The target is a DUF3299 domain-containing protein from Bacteroidota.

Target sequence: MKQRALLFFTFLSTLGFAQERLTWNTFERLVFEEVYEPTTASWVQVPVWSDELRKWNGKRVKITGYVIALDAVSETYALSAFPFSSCFFCGAAGPESVLELDLKSSKVYLTDDVITFTGLLQLNEDPLKFPLTLKEASE

Starting nanobody (VHH), numbered sequentially along the chain: QVQLQESGGGLVQPGGSLRLSCAASGSTSRIKIMGWYRQAPGKQRELVAAILSSGLTYYADSVKGRFTISRDNAKNTVYLQMNSLKPEDTAVYYCTARLGYFVSNYWGQGTQVTVSS

All structures and effects on binding described here were computed with a model rather than measured.

### Mutant 1: positions 54, 99 and 102

The starting nanobody was the first template, and it received Ser54 to Asp, Leu99 to Val and Phe102 to Tyr. In CDR2, Ser54 had hydrogen-bonded to the target backbone at Ala69 and Leu70 and lain against Asp71. In CDR3, Leu99 had grazed target Thr40, while Phe102 sat among target Phe88, Pro95, Val98, Phe130 and Pro131 and paired its backbone with Gln45.

Predicted binding was much weaker. The model could not place the mutant reliably, so no single cause stood out. A carboxylate beside target Asp71 and a hydroxyl in a nonpolar pocket were both plausible liabilities.

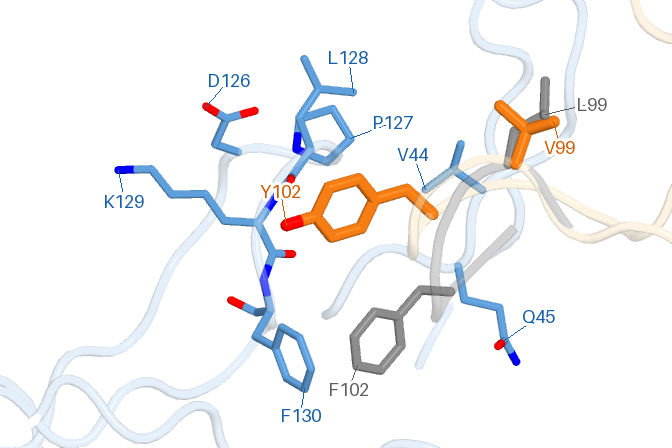
Phe102 to Tyr and Leu99 to Val laid onto the template's pose near target Val44, Gln45 and Asp126 through Phe130, with old side chains gray, new ones orange and target residues blue. Throughout, dashed lines are the polar contacts of just the one model drawn; the text follows the consensus of the predictions, so the two can differ.

### Mutant 2: positions 54, 101 and 102

Ser54 to Ile and Phe102 to Ile were combined with Tyr101 to Lys. Alongside the serine's hydrogen bonds and the phenylalanine's pocket contacts, Tyr101 had rested against target Leu70, Phe89 and Phe130.

The combination was predicted to weaken binding greatly. No dependable pose emerged, though removing two aromatic rings from a hydrophobic surface was a likely cost.

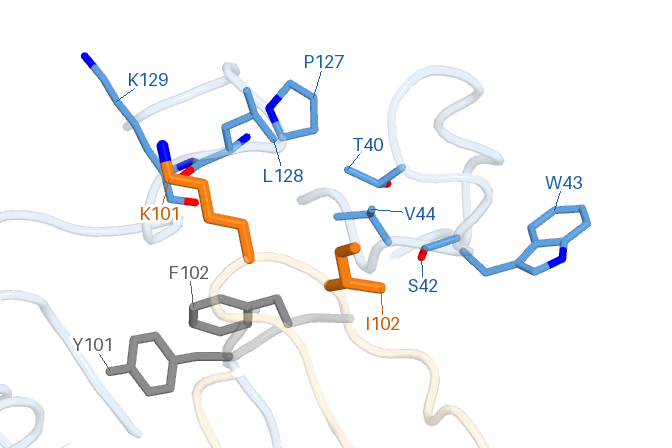
Phe102 to Ile and Tyr101 to Lys overlaid on the template's pose, near target Ser42 through Val44 and Pro127 through Lys129.

### Mutant 3: positions 56 and 102

This mutant paired Leu56 to Tyr with Phe102 to Ile in the pocket. Leu56, in CDR2, had touched target Phe84 and Thr111.

It was predicted to bind far worse, and its placement was uncertain. A branched isoleucine may fill the pocket less well than a flat ring, but the larger residue at 56 could also have contributed.

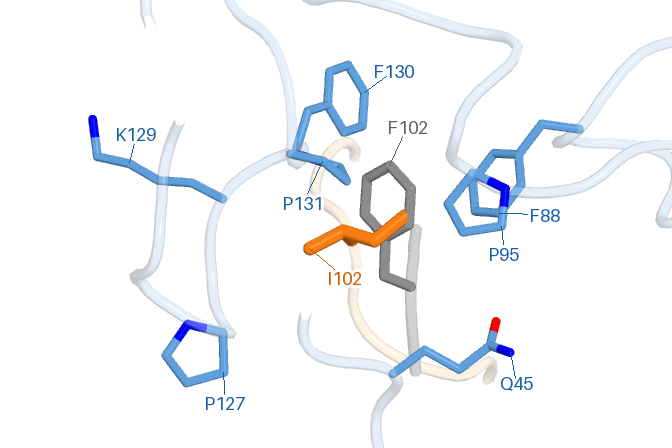
Phe102 to Ile, with target Phe88, Pro95, Phe130 and Pro131.

### Mutant 4: position 98

Arg98 to Met changed a CDR3 residue that had only brushed target Phe88 and Phe89.

Predicted binding was sharply reduced. Met98 made no stable contact, and binder Tyr106 lost its hydrogen bond to the backbone of target Thr40. These small changes hardly explained the drop. Perhaps the positive charge helped to hold the loop in shape.

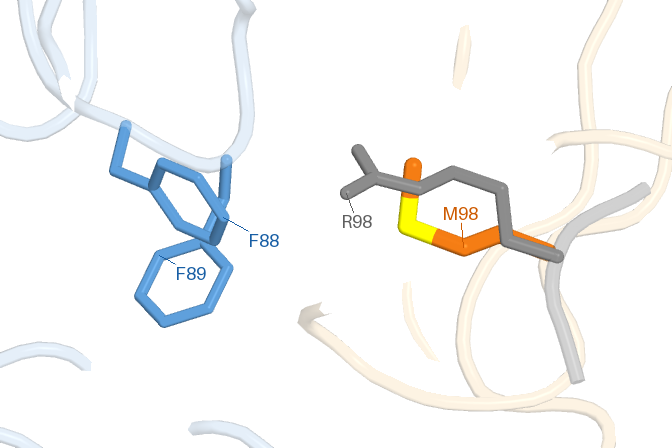
Arg98 to Met beside target Phe88 and Phe89.

### Mutant 5: position 99

Leu99 to Tyr put an aromatic ring where leucine had made glancing contact with target Thr40.

The mutation was predicted to weaken binding severely. Tyr99 found no lasting partner on the target, so the contacts gave little explanation. The ring may have been hard to accommodate within CDR3.

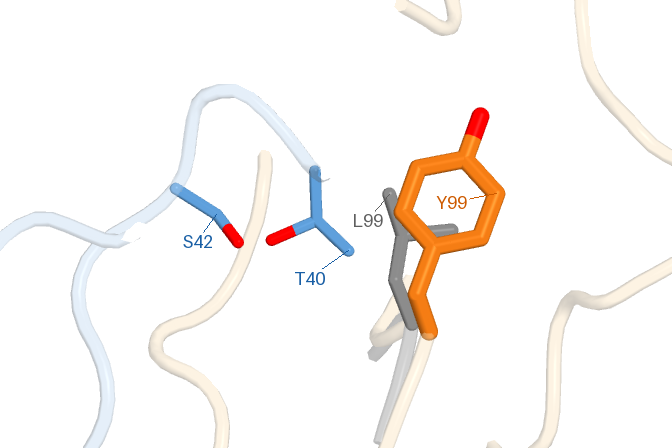
Leu99 to Tyr near target Thr40 and Ser42.

### Mutant 6: position 55

Gly55 to Glu added a charged side chain at a CDR2 position with no persistent target contact.

Predicted binding was essentially unchanged, and the starting design remained the template. Glu55 also stayed clear of the target, which probably explained the tolerance.

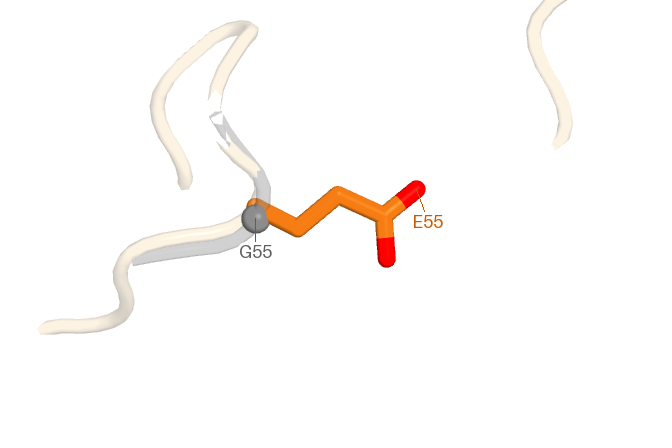
Gly55 to Glu, with no target residue close enough to be drawn.

### Mutant 7: position 54

Ser54 to Met replaced the small polar residue that had nestled against target Ala69, Leu70 and Asp71.

This mutant was predicted to bind worse. Met54 reached target Asp71 and Val73 but made neither of the serine's hydrogen bonds, and binder Tyr106 lost its bond to target Thr40. The longer side chain probably could not sit as close to the target strand.

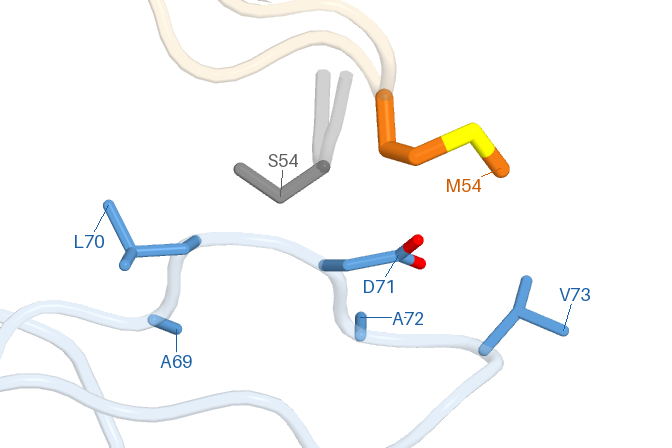
Ser54 to Met along target Ala69 through Val73.

### Mutant 8: position 102

Phe102 to Ala removed the ring from the pocket lined by target Phe88, Pro95, Val98, Phe130 and Pro131.

Predicted binding was far weaker. The nanobody shifted, leaving Ala102 against target Leu128 and separating binder Tyr101 from target Phe89. New contacts, including a salt bridge from binder Lys32 to target Asp71, did not compensate. This suggested that the ring anchored the whole pose.

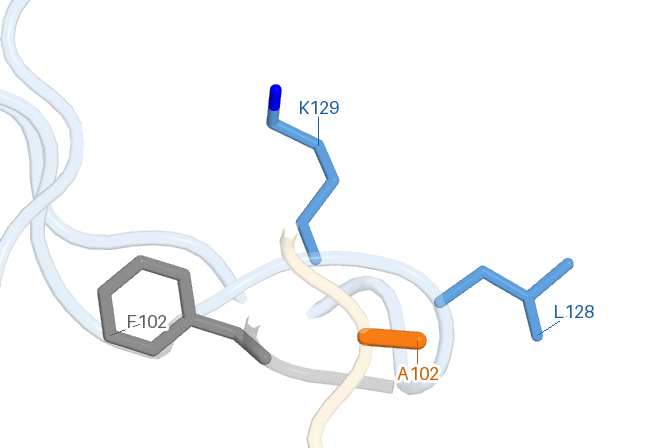
Phe102 to Ala near target Leu128 and Lys129, with the template laid onto the new pose.

### Mutant 9: positions 52, 53 and 101

Leu52 to Lys, Ser53 to Leu and Tyr101 to Asp came together. Leu52 had lain against target Leu70 and Phe84, Ser53 had skimmed Leu70 and Asp71, and Tyr101 had covered Leu70, Phe89 and Phe130.

The set was predicted to weaken binding drastically, and it yielded no trustworthy pose. Two new charges facing a greasy patch were a likely problem, since burying a charge without a partner is costly.

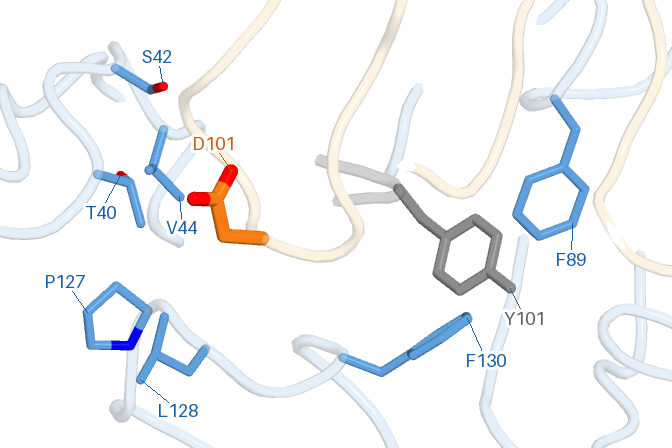
Tyr101 to Asp superimposed on the template's pose, with target residues including Phe89, Leu128 and Phe130.

### Mutant 10: positions 52, 53 and 106

The mutations were Leu52 to Ile, Ser53 to Asn and Tyr106 to Ser. Leu52 had contacted target Leu70 and Phe84, and Ser53 had only just reached Leu70 and Asp71. Tyr106, in CDR3, had hydrogen-bonded to target Ser42 and the backbone of Thr40 and Ala41.

Predicted binding was improved, and this mutant became the template. Ile52 kept both hydrophobic partners and Asn53 settled against target Asp71. Ser106 made no regular contact, and binder Leu47 and Tyr58 lost touch with target Cys90 and Ser85, respectively. The hydrogen bonds of Tyr106 were apparently dispensable in this combination.

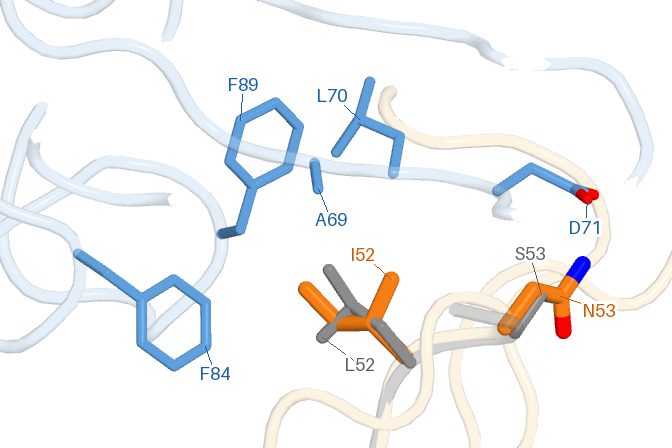
Leu52 to Ile and Ser53 to Asn, with target Leu70, Asp71, Phe84 and Phe89.

### Mutant 11: position 102

Phe102 to Trp enlarged the ring that occupied the target's hydrophobic pocket.

The mutant was predicted to bind much worse. Yet Trp102 kept all the phenylalanine's partners and added a hydrogen bond to the backbone of target Lys129, while binder Val103 and Ser104 gained contacts with target Val44 and Glu34. The contacts did not explain the loss, although the bulkier indole may have fitted only with strain.

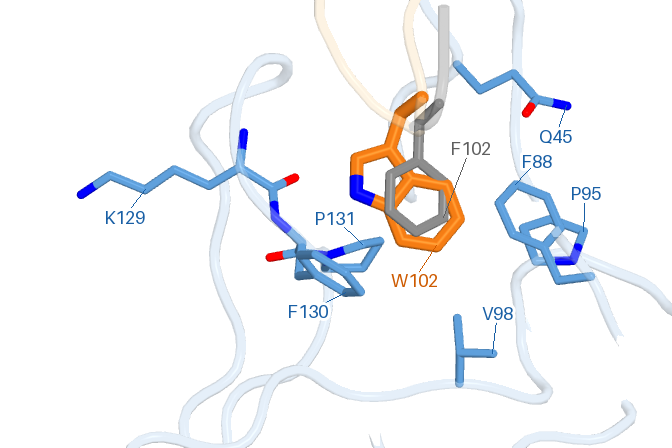
Phe102 to Trp among target Phe88, Pro95, Val98, Lys129, Phe130 and Pro131.

### Mutant 12: position 53

Asn53 to Ser restored the original residue where asparagine had leaned on target Asp71.

Predicted binding was reduced. Ser53 made only faint contact with target Leu70 and Asp71, and among several other rearrangements binder Ser54 lost its packing against target Ala69. This reversion isolated a benefit of Asn53, probably because its amide reached the target strand more fully.

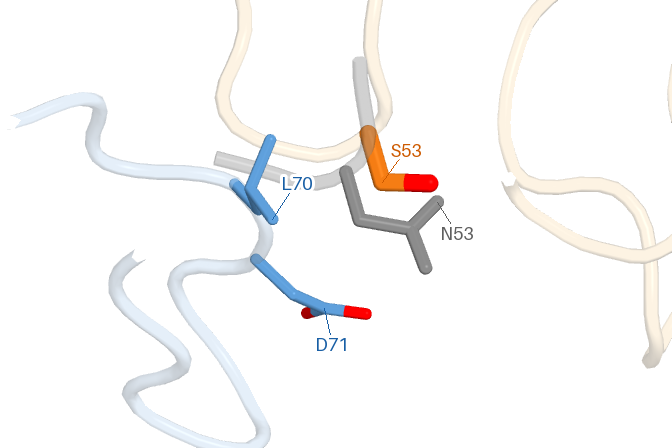
Asn53 to Ser next to target Leu70 and Asp71.

### Mutant 13: positions 54 and 101

Ser54 to Ile was paired with Tyr101 to Met. The serine had bonded to the target backbone at Ala69 and Leu70, and the tyrosine had met target Leu70, Phe89 and Phe130.

Predicted binding was much weaker, with no reliable complex to inspect. Crowding at 54, loss of the ring at 101, or both could have been responsible.

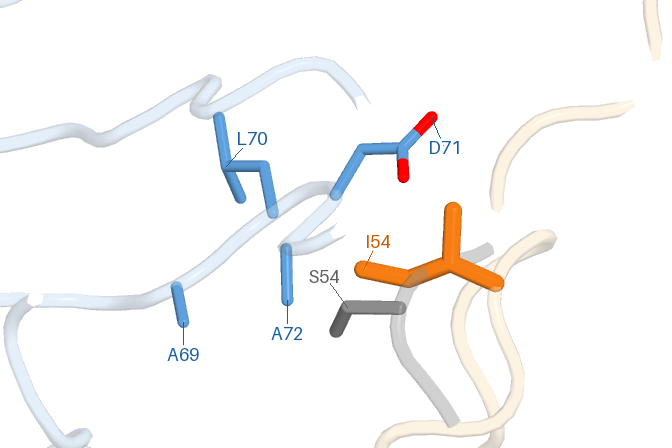
Ser54 to Ile beside target Ala69 through Ala72.

### Mutant 14: positions 56 and 99

Leu56 to Phe and Leu99 to Phe made two leucines aromatic. In this template the first had touched target Phe84 and Thr111, and the second target Thr40.

The pair was predicted to weaken binding greatly, and the model settled on no clear pose. Both sites may have lacked room for a ring, in line with the earlier tyrosine mutants.

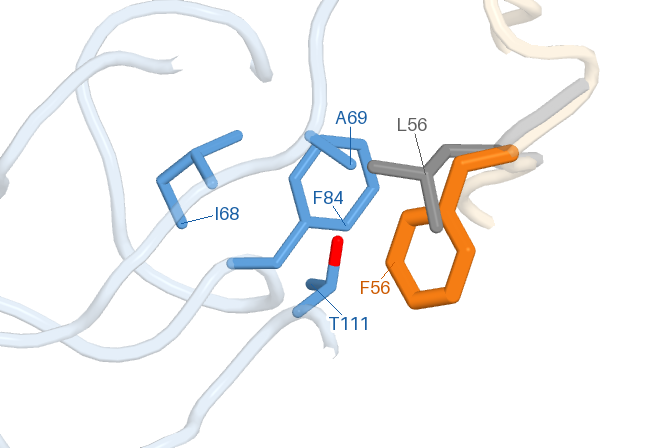
Leu56 to Phe with target Ile68, Ala69, Phe84 and Thr111.

### Mutant 15: positions 55 and 98

Gly55 to Glu was combined with Arg98 to Lys. The glycine had no consistent partner, and the arginine had lightly touched target Phe88 and Phe89.

This mutant was predicted to bind better, and both mutations were carried forward. Neither new side chain held a target contact, so the effect seemed indirect. Binder Asn53 gained a hydrogen bond to the backbone of target Leu70, and binder Leu47 and Tyr58 regained target Cys90 and Ser85. Meanwhile, binder Ile52 and Ser54 lost contact with target Leu70 and Ala69, respectively. Lysine kept the charge that methionine had removed, but it was never tested alone.

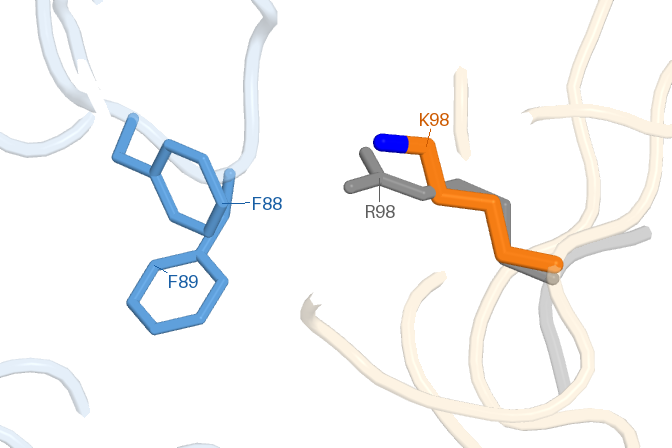
Arg98 to Lys near target Phe88 and Phe89.

### Mutant 16: positions 102 and 104

Phe102 to Gly at the pocket was accompanied by Ser104 to Tyr. Ser104 had hydrogen-bonded to target Glu34 and paired its backbone with Trp43.

Predicted binding was greatly reduced. The pose moved, Gly102 made only marginal contacts, and Tyr104 lay against target Ser42 and Val44 without the serine's hydrogen bonds. The resemblance to the Ala102 mutant pointed to the vacated pocket, though Tyr104 may have added to the loss.

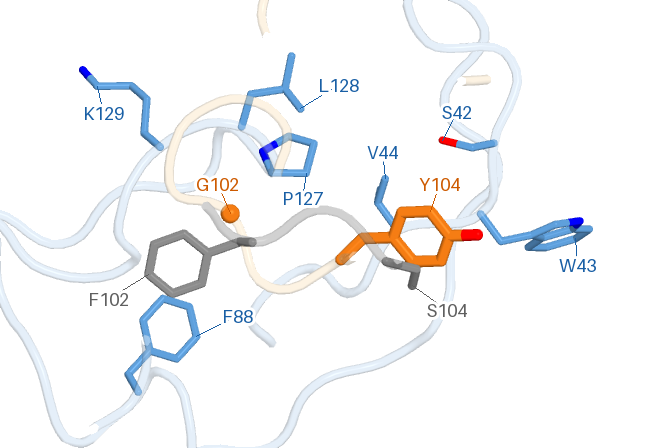
Phe102 to Gly and Ser104 to Tyr, with target Ser42 through Val44, Phe88 and Pro127 through Lys129.

### Mutant 17: positions 30, 53 and 56

This mutant carried Arg30 to Asn, Asn53 to Asp and Leu56 to Val. Arg30, in CDR1, had grazed target Thr39 and Thr40. Asn53 had engaged target Leu70 and Asp71, and Leu56 had rested on Phe84 and Thr111.

It was predicted to bind far worse. Asn30 had no stable contact, Asp53 brought a negative charge close to target Asp71, and Val56 touched target Leu70 in place of the leucine's partners. Charge repulsion and lost packing were both reasonable explanations.

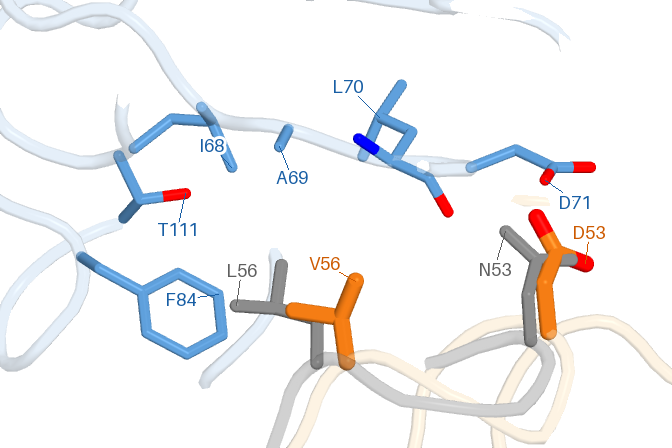
Leu56 to Val and Asn53 to Asp, with target Leu70, Asp71, Phe84 and Thr111.

### Mutant 18: position 103

Val103 to Ala trimmed a CDR3 residue that had loosely touched target Ser42, Trp43 and Val44.

The mutation was predicted to strengthen binding and was kept. Ala103 touched the same residues just as lightly, and binder Ser104 lost its hydrogen bond to target Glu34, so the contacts did not account for the gain. A smaller side chain may have let the loop sit more easily along the target strand.

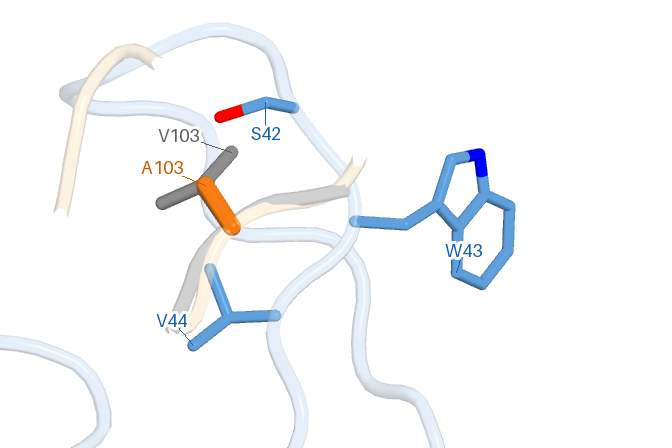
Val103 to Ala alongside target Ser42, Trp43 and Val44.

### The resulting design

Mutant 18 was the best overall, with a confidently modelled interface and much stronger predicted binding than the start. It carried Leu52 to Ile, Ser53 to Asn, Gly55 to Glu, Arg98 to Lys, Val103 to Ala and Tyr106 to Ser.

Final sequence: QVQLQESGGGLVQPGGSLRLSCAASGSTSRIKIMGWYRQAPGKQRELVAAIINSELTYYADSVKGRFTISRDNAKNTVYLQMNSLKPEDTAVYYCTAKLGYFASNSWGQGTQVTVSS

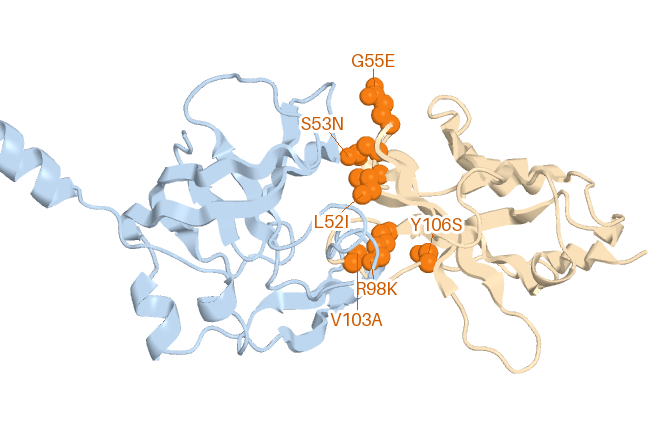
The whole final complex, with the target pale blue, the binder pale orange and side chains that differ from the start as orange spheres.

### What this target wants from a binder

The predictions favored phenylalanine at binder position 102, filling the pocket formed by target Phe88, Pro95, Val98, Phe130 and Pro131. Size appeared to matter in both directions, since alanine and tryptophan each greatly reduced predicted binding. Backbone hydrogen bonds from binder Phe102 and Ser104 tied CDR3 to target Gln45 and Trp43, and alanine was preferred to valine at the position between them.

Binder Ile52, Leu56, Tyr58 and Tyr101 supplied aliphatic and aromatic cover for the patch around target Leu70, Phe84 and Phe89. Every replacement of Leu56 or Tyr101 fared poorly, although always in company with other mutations. Beside target Asp71, the model favored neutral polar residues, with asparagine at binder position 53 and a small serine at 54. At the fringe of the interface, it favored a positive residue at binder position 98 and leucine at 99, while 55 and 106 accepted change.

The predictions argued against resizing the ring at 102, adding bulk at 54 or 99, and removing the charge at 98. Less directly, they also disfavored acids beside target Asp71 and charges facing the hydrophobic patch.